Nanobody design against a SAP domain-containing protein

The binder covers a mostly helical surface of a SAP domain-containing protein from a Euryarchaeota archaeon, where hydrophobic side chains lie among threonines and charged residues. All structures and outcomes here are computed, and none rests on a binding measurement.

Target sequence: MSLASLLETHVKKDDLLKVNKGLGIQARGTKAELTKALLAVTDSSPTRTLTLFNKEVLQQICRKIGSSPTGTKEQLIKRIYSKELRPRK

Starting nanobody: QVQLVESGGGLVQAGGSLRLSCAASGSTSSIEFMGWYRQAPGKQRELVAAIFFDDTKKYADSVKGRFTLSRDNAKNTVYLQMNSLKPEDTAVYYCNVKTDTAYWGQGTQVTVSS

A model of the two together, with the target as the first chain:
């Protein structure tokens, strides 16, 4: 799935607001608007974008996609990328 | 916890240069993003330049080609070299550092006179 779709589907609006507020970018509006603003800053990079969320949010994403929520932040990001974001051959 | 020390602001004539510094100290091993924002009177804060954990840099369109961001990882310091300054660059410049929490500097004034 796309990175935008992952964030809109599996990340709470409040967690998107918190990230955008912490970056000093648009921190109000719909999840789609918040996601668009965030991806503009990170150039839609999965790793740059996912790194900006705290570990607890990444653990929630892992649970929702059926992946292990254990391990380091880096490990959680790799699982999310591999499971949902890596282009299929 | 992260502490930020900003420096390098001031008054300069149009066409001149300034170099801003932002040094991060404390629990710096998890820094994911370091950047500069600016806010002019009556305007919203805007991203000027940022560097991510993978050394990828992002610049606002209005500063591309004039501003250069660099990082000294040994010192956890980011520098903003600002060349060819214009009166519209006048603003308070804020350093931002992101770990699991966002940290903001107090801001440094940059004033570009014509």
């Amino acid at each position: 799935m796309s990175l935008a779709s992952l964030l809109e589907t599996h990340v709470k609006k409040d967690d998107l607001l918190k990230v955008n507020k912490g970056l000093g970018i648009q921190a109000r509006g719909t999840k789609a608007e918040l996601t668009k603003a965030l991806l503009a800053v990170t150039d839609s990079s999965p790793t740059r974008t996912l790194t900006l969320f705290n570990k607890e949010v990444l653990q929630q994403i892992c649970r929702k996609i059926g992946s292990s929520p254990t391990g380091t932040k880096e490990q959680l990001i790799k699982r999310i990328y591999s499971k949902e974001l890596r282009p299929r051959k | 916890q992260v502490q930020l020390v900003e420096s390098g602001g001031g008054l300069v004539q149009a066409g001149g240069s300034l170099r801003l510094s932002c040094a991060a100290s404390g629990s710096t091993s998890s820094i994911e993003f370091m950047g500069w924002y600016r806010q002019a009177p009556g305007k919203q804060r805007e991203l000027v330049a940022a560097i991510f954990f993978d050394d990828t840099k992002k610049y606002a369109d209005s500063v591309k080609g004039r501003f250069t961001l660099s990082r000294d990882n040994a010192k956890n310091t980011v520098y903003l070299q600002m060349n060819s300054l214009k009166p519209e660059d006048t603003a308070v410049y804020y350093c931002n550092v992101k770990t699991d929490t966002a940290y903001w500097g107090q801001g440094t004034q940059v004033t570009v006179s014509s």

Numbering is sequential along each chain, without an antibody scheme. Replacements are always in the binder, and each variant is compared with the reference, the best design so far, which is initially the starting nanobody.

1. Glu32→Lys/Thr56→Val leaves predicted affinity about the same. In CDR1, Lys32 still touches target Thr51 but cannot keep the salt bridge to target Lys73. In CDR2, Val56 still lies against target Arg48 but has no hydroxyl for a hydrogen bond. Both polar links appear dispensable here, and the reference stays.

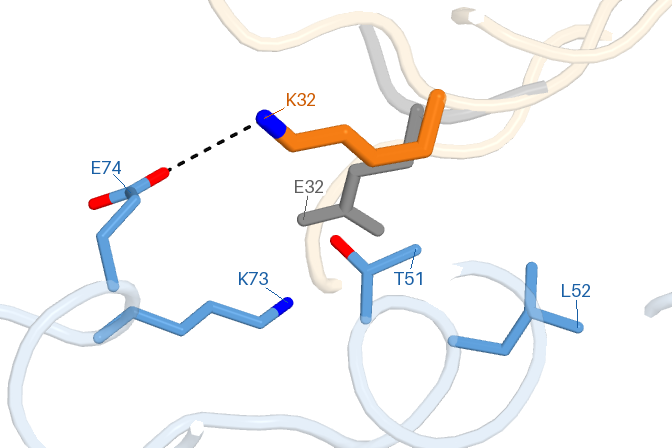
Glu32→Lys near target Thr51 and Lys73, with the old side chain gray, the new one orange and target residues blue. Only one of the repeated predictions is pictured each time, with dashes for its possible hydrogen bonds; the text follows the consensus of the predictions, so the two can differ.

2. Glu32→Asp/Phe52→Ile/Phe53→Gly is expected to be a weaker binder. The two CDR2 rings it removes cover target Val41, Thr42, Thr47, Arg48 and Thr51. No reliable pose emerges, but the loss of so much nonpolar surface is a plausible cause.

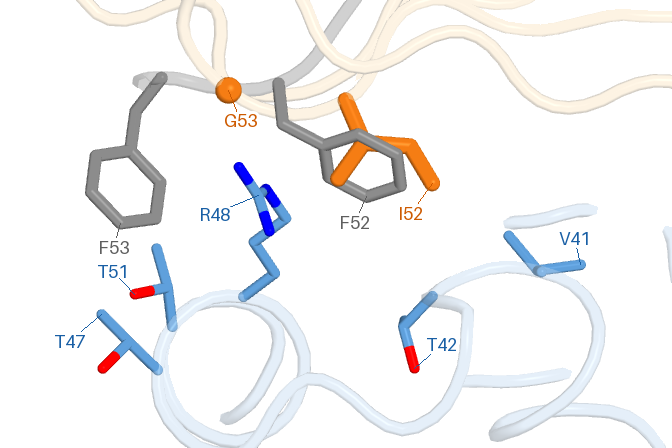
Phe52→Ile/Phe53→Gly with target Val41, Thr42, Thr47, Arg48 and Thr51.

3. With Glu32→Gln/Phe33→Trp/Phe52→Trp, predicted affinity is lower. In the reference, Phe33 of CDR1 rests on target Leu23 and Leu52. Two larger rings may crowd the interface, though the variant's placement is too uncertain to show this.

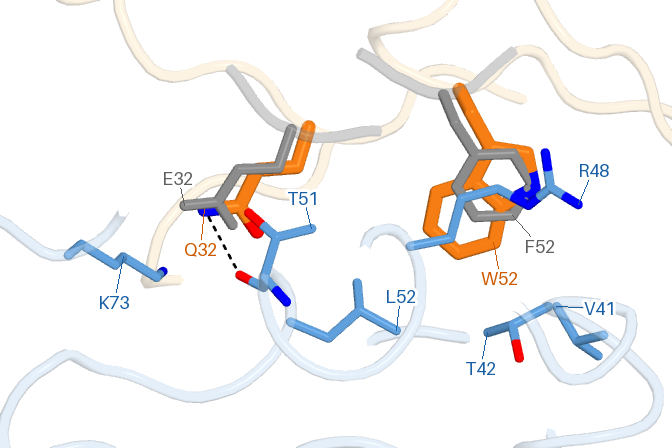
Phe52→Trp/Glu32→Gln near target Val41, Arg48, Thr51 and Lys73.

4. Phe53→Trp/Lys58→Leu is less likely to bind, by the model. Lys58 in CDR2 forms a salt bridge with target Asp43 and a hydrogen bond to the backbone of target Ala40, and a leucine side chain can make neither. Without a dependable pose, the tryptophan's effect is unknown.

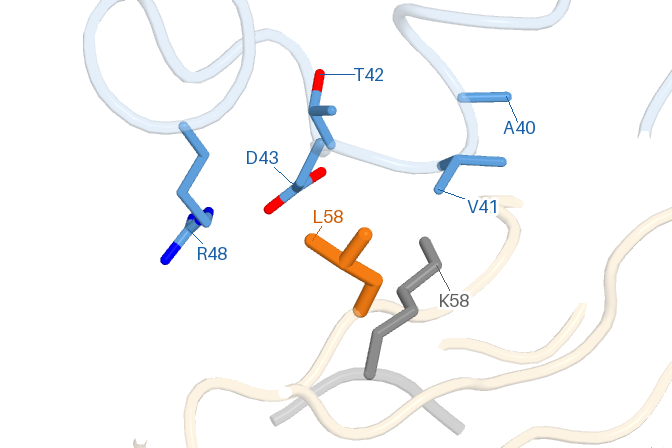
Lys58→Leu beside target Ala40 and Asp43.

5. Predicted binding is weaker for Phe52→Pro/Thr56→Ile, which the model cannot place with confidence. Since the similar valine is tolerated at 56 in variant 1, suspicion falls on proline, which removes a ring from the target surface and constrains the CDR2 backbone.

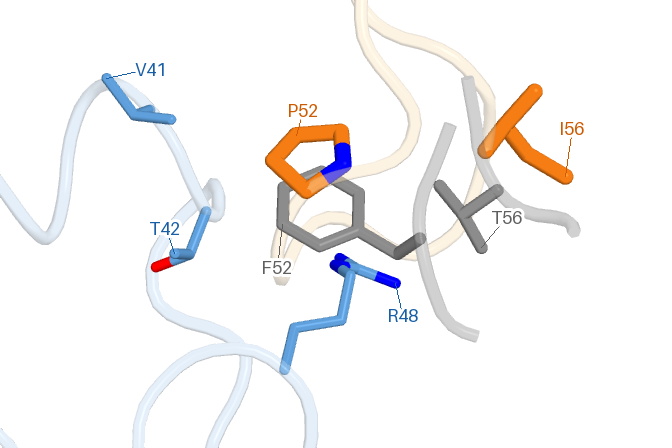
Phe52→Pro/Thr56→Ile laid onto the reference pose, with target Val41, Thr42 and Arg48.

6. Met34→Arg/Thr56→Phe has higher predicted affinity and becomes the reference. Phe56 gives up the hydrogen bond to target Arg48 and lies against both that residue and target Asp43, while binder Lys58 loses its salt bridge. An aromatic face suits an arginine's flat, charged end, which may explain the gain. Position 34 in CDR1 has no lasting target contact before or after, but an indirect contribution remains possible.

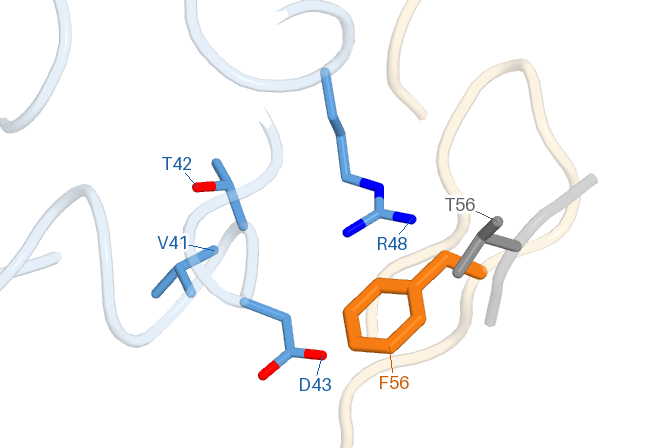
Thr56→Phe next to target Asp43 and Arg48.

7. Phe52→Tyr/Asp54→Lys is expected to be a much weaker binder. Asp54 in CDR2 pairs with target Arg48, so lysine would turn attraction into repulsion. Tyrosine also brings a hydroxyl toward target Val41 and Thr42. No trustworthy pose is available to separate these effects.

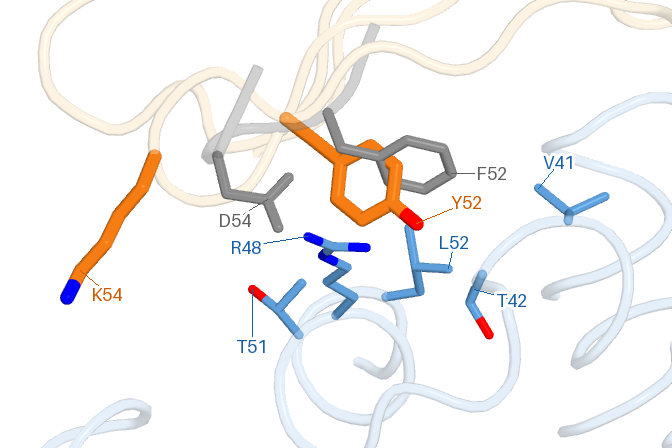
Phe52→Tyr/Asp54→Lys with target Val41, Thr42 and Arg48.

8. For Glu32→Tyr/Phe52→Tyr/Phe56→Glu, predicted affinity is far lower, and the binding position is unresolved. Glutamate at 56 could in principle pair with target Arg48, but it removes the ring and may bring a negative charge close to target Asp43.

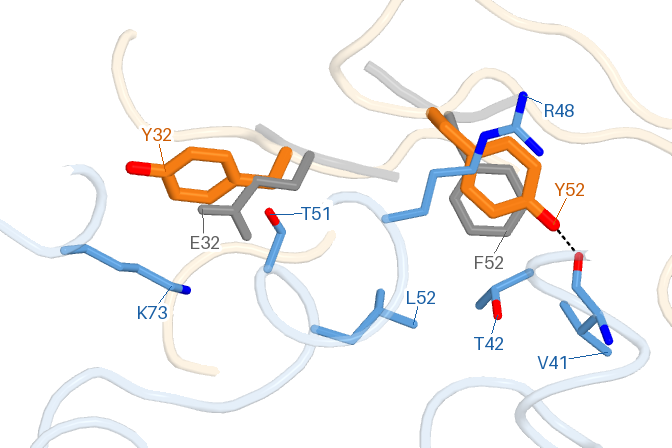
Phe52→Tyr/Glu32→Tyr near target Val41, Arg48, Thr51 and Lys73.

9. Glu32→Asp/Phe33→His/Phe52→Ile is much less likely to bind, by the model. It shortens the acid facing target Lys73, makes the ring on target Leu23 more polar and removes the ring at 52. With no credible pose, the cause stays open.

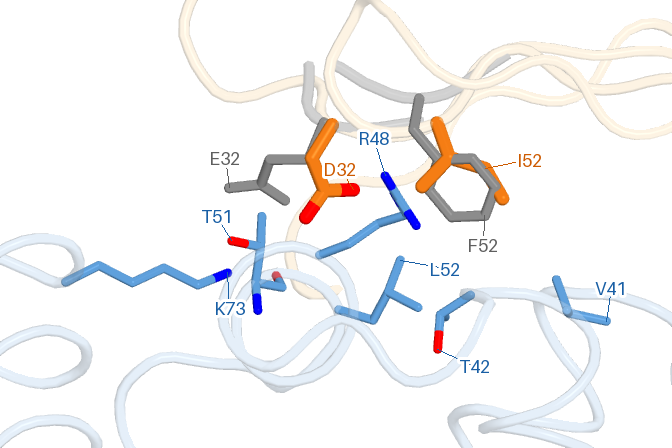
Phe52→Ile/Glu32→Asp laid onto the reference pose, with target Val41, Arg48 and Lys73.

10. Glu32→Leu/Lys98→Asp gives far stronger predicted binding and is carried forward. Asp98 in CDR3 takes over the salt bridge to target Lys73 from Glu32, giving up the old lysine's hydrogen bond to the backbone of target Leu52. Leu32 now rests against target Lys73 and Glu74. The pose shifts: framework Leu47 replaces framework Tyr37 in hydrogen bonding to the backbone of target Leu23, and binder Phe56 also reaches target Thr42. Moving the acid probably suits this lysine-bearing region, though neither replacement is tested alone.

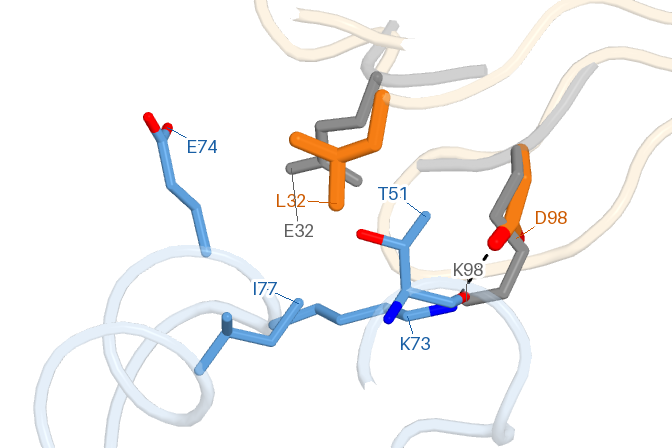
Glu32→Leu/Lys98→Asp near target Lys73 and Glu74, with the old binder laid onto the new pose.

11. Predicted affinity is much lower with Leu32→Thr/Phe56→Glu. Both replacements put a smaller, polar side chain where a hydrophobic one meets the target, at Lys73 and Glu74 and at Thr42, Asp43 and Arg48 respectively. Lost packing is a reasonable guess, as the pose is uncertain.

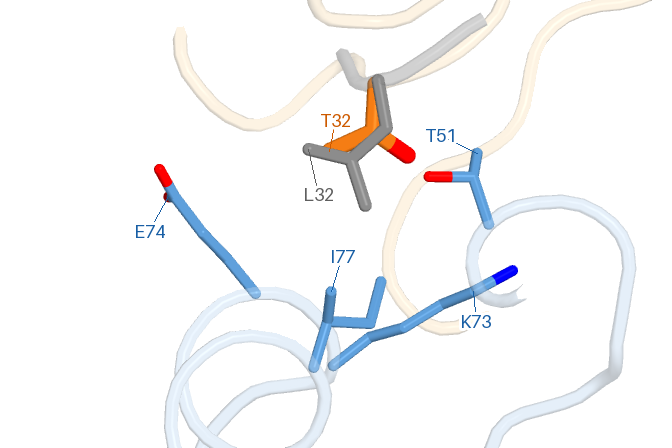
Leu32→Thr laid onto the reference pose, with target Lys73 and Glu74.

12. Leu32→Asp/Phe56→Gly is expected to be a far weaker binder. Asp32 leaves target Lys73 and Glu74 for Thr51, and Gly56 only grazes target Arg48. The binder shifts, losing the Asp98 salt bridge and the Leu47 backbone hydrogen bond. New contacts, including a restored salt bridge from binder Lys58 to target Asp43, apparently do not compensate.

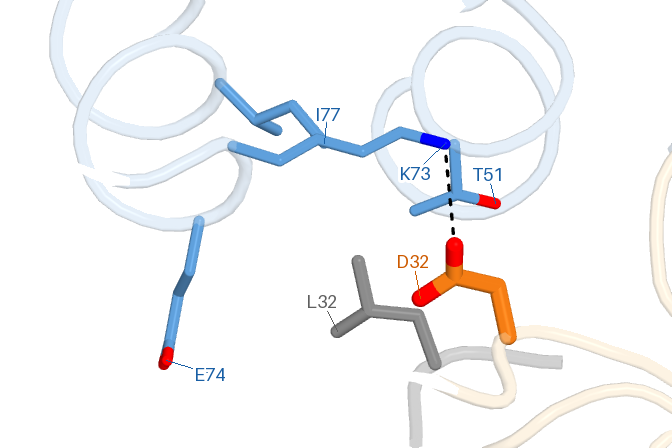
Leu32→Asp with target Thr51, Lys73 and Glu74.

13. Phe52→Trp/Phe56→Leu makes predicted binding much weaker. Trp52 adds a hydrogen bond to the backbone of target Arg48 but leaves target Thr42. Leu56 touches only Arg48, and binder Leu32 slips off target Lys73 and Glu74. Side-chain shape therefore seems to matter here as well as hydrophobicity.

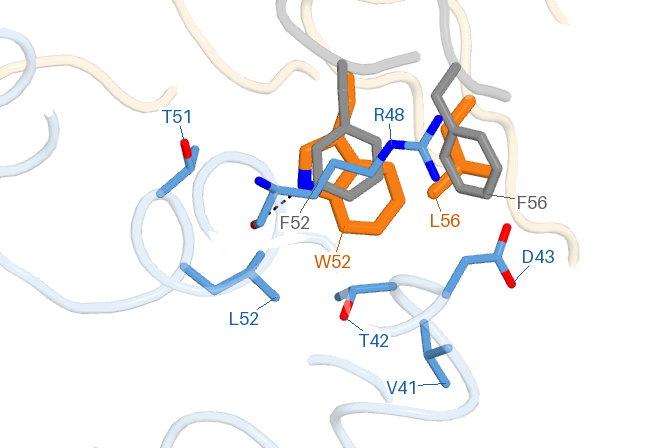
Phe52→Trp/Phe56→Leu around target Thr42, Asp43 and Arg48.

14. Phe52→Leu/Asp54→His/Asp100→Gln has far lower predicted affinity. In the reference, Asp100 in CDR3 pairs with target Lys55 and hydrogen bonds to the backbone of target Lys73. Removing this charge, the one at 54 and the ring at 52 could each do harm, and the model finds no convincing pose.

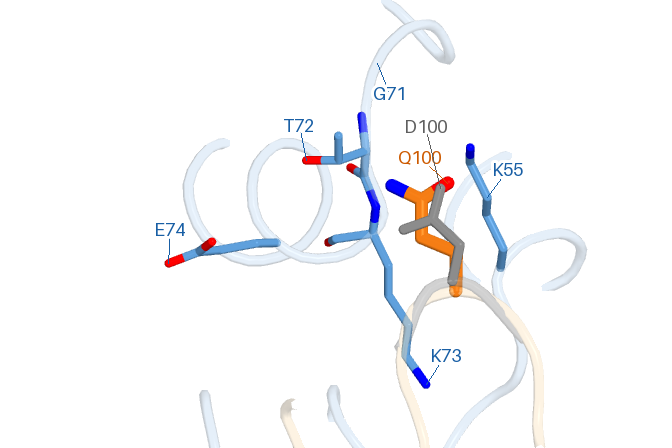
Asp100→Gln laid onto the reference pose, with target Lys55, Thr72 and Lys73.

15. Phe33→Asn/Asp55→Gly/Lys57→Ile is more likely to bind, by the model, and becomes the reference. Position 33 trades packing on target Leu52 for a hydrogen bond to target Thr51, whose hydroxyl suits an amide. Binder Leu32 and Phe53 also gain contact with Thr51, while binder Lys58 loses its bond to target Ala40. Positions 55 and 57 make no persistent target contact in either form, but may contribute through the shape of CDR2.

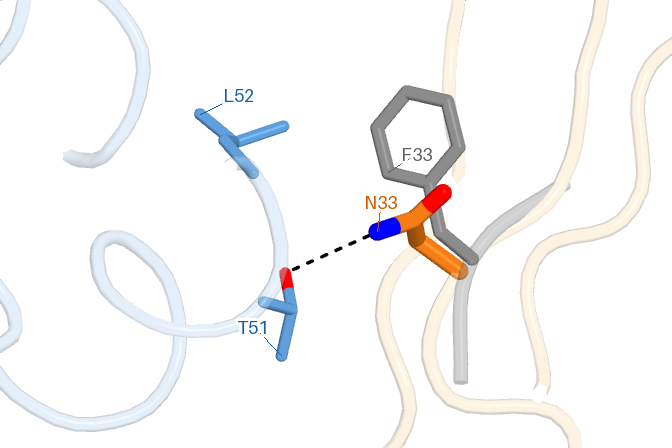
Phe33→Asn beside target Thr51 and Leu52.

16. With Asn33→Thr/Phe52→Tyr, predicted binding is far weaker. The binder adopts a different pose, with Thr33 hydrogen bonding to target Thr47 instead of Thr51. Tyr52 leaves target Thr42, Arg48 and Leu52 for Pro46, Thr47 and Tyr81, suggesting that its hydroxyl may fit poorly at the original site.

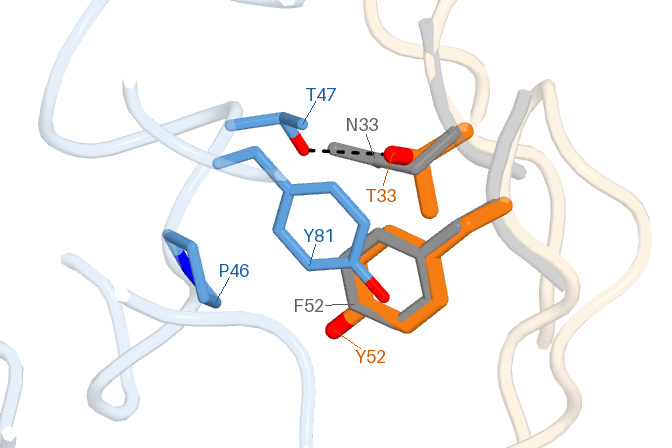
Phe52→Tyr/Asn33→Thr near target Pro46, Thr47 and Tyr81, with the old binder laid onto the new pose.

17. Phe56→Ser/Lys58→Leu is expected to be a much weaker binder. Leu58 touches target Val41 as lysine does, while Ser56 exchanges broad packing for a hydrogen bond to target Arg48. Binder Phe52 and Phe53 lose contacts too, so the ring at 56 may help seat its neighbours.

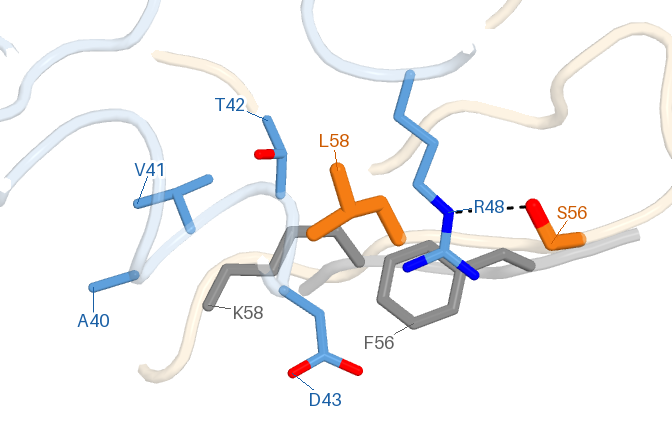
Phe56→Ser/Lys58→Leu with target Val41, Thr42, Asp43 and Arg48.

18. Phe52→Asp/Phe53→Lys has much lower predicted affinity. Charged side chains replace two rings on target Arg48 and its neighbours. No reliable pose results, and the likely costs are lost packing and a lysine close to that arginine.

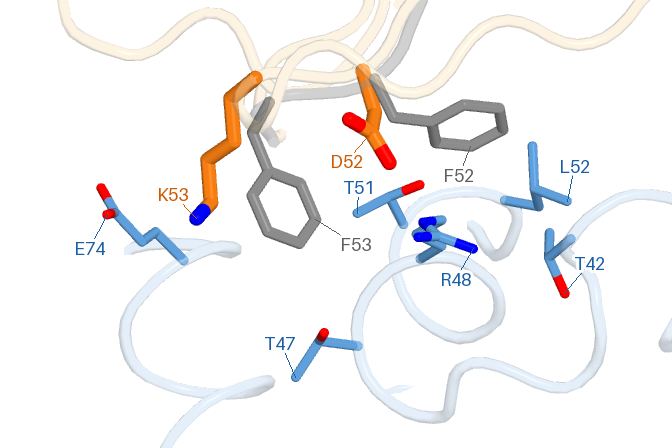
Phe52→Asp/Phe53→Lys laid onto the reference pose, with target Thr42, Thr47, Arg48 and Thr51.

The best design overall is variant 15, which carries Glu32→Leu/Phe33→Asn/Met34→Arg/Asp55→Gly/Thr56→Phe/Lys57→Ile/Lys98→Asp. Its predicted binding is far stronger than that of the starting nanobody, and its interface is modelled with confidence.

Final nanobody: QVQLVESGGGLVQAGGSLRLSCAASGSTSSILNRGWYRQAPGKQRELVAAIFFDGFIKYADSVKGRFTLSRDNAKNTVYLQMNSLKPEDTAVYYCNVDTDTAYWGQGTQVTVSS

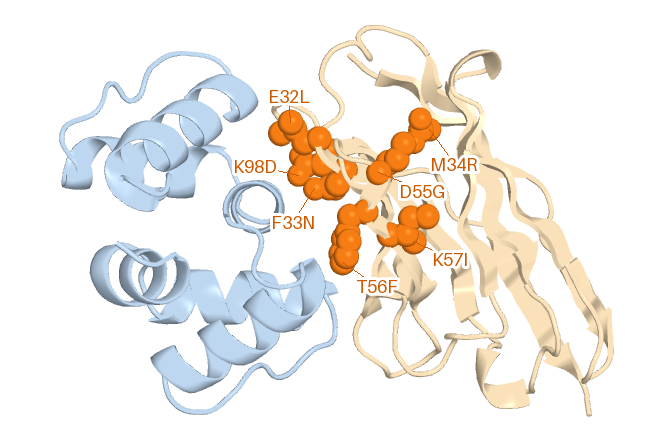
The whole final complex, with the target pale blue, the binder pale orange and side chains that differ from the start as orange spheres.

The predictions favor phenylalanines at binder positions 52, 53 and 56, gathered around target Arg48, with Asp54 supplying the opposite charge. They also favor acids at 98 and 100 for target Lys73 and Lys55, leucine at 32 against target Lys73 and Glu74, and asparagine at 33 for target Thr51. Framework Tyr37 and Leu47 cover target Leu23.

The main things to avoid are replacing Phe52, even with another aromatic, putting small or charged residues in the phenylalanine cluster, and removing the acids at 54 and 100. A hydrogen bond to target Arg48 appears to be a poor substitute for the ring at 56. Every variant changes several residues, so these preferences for individual positions are inferences.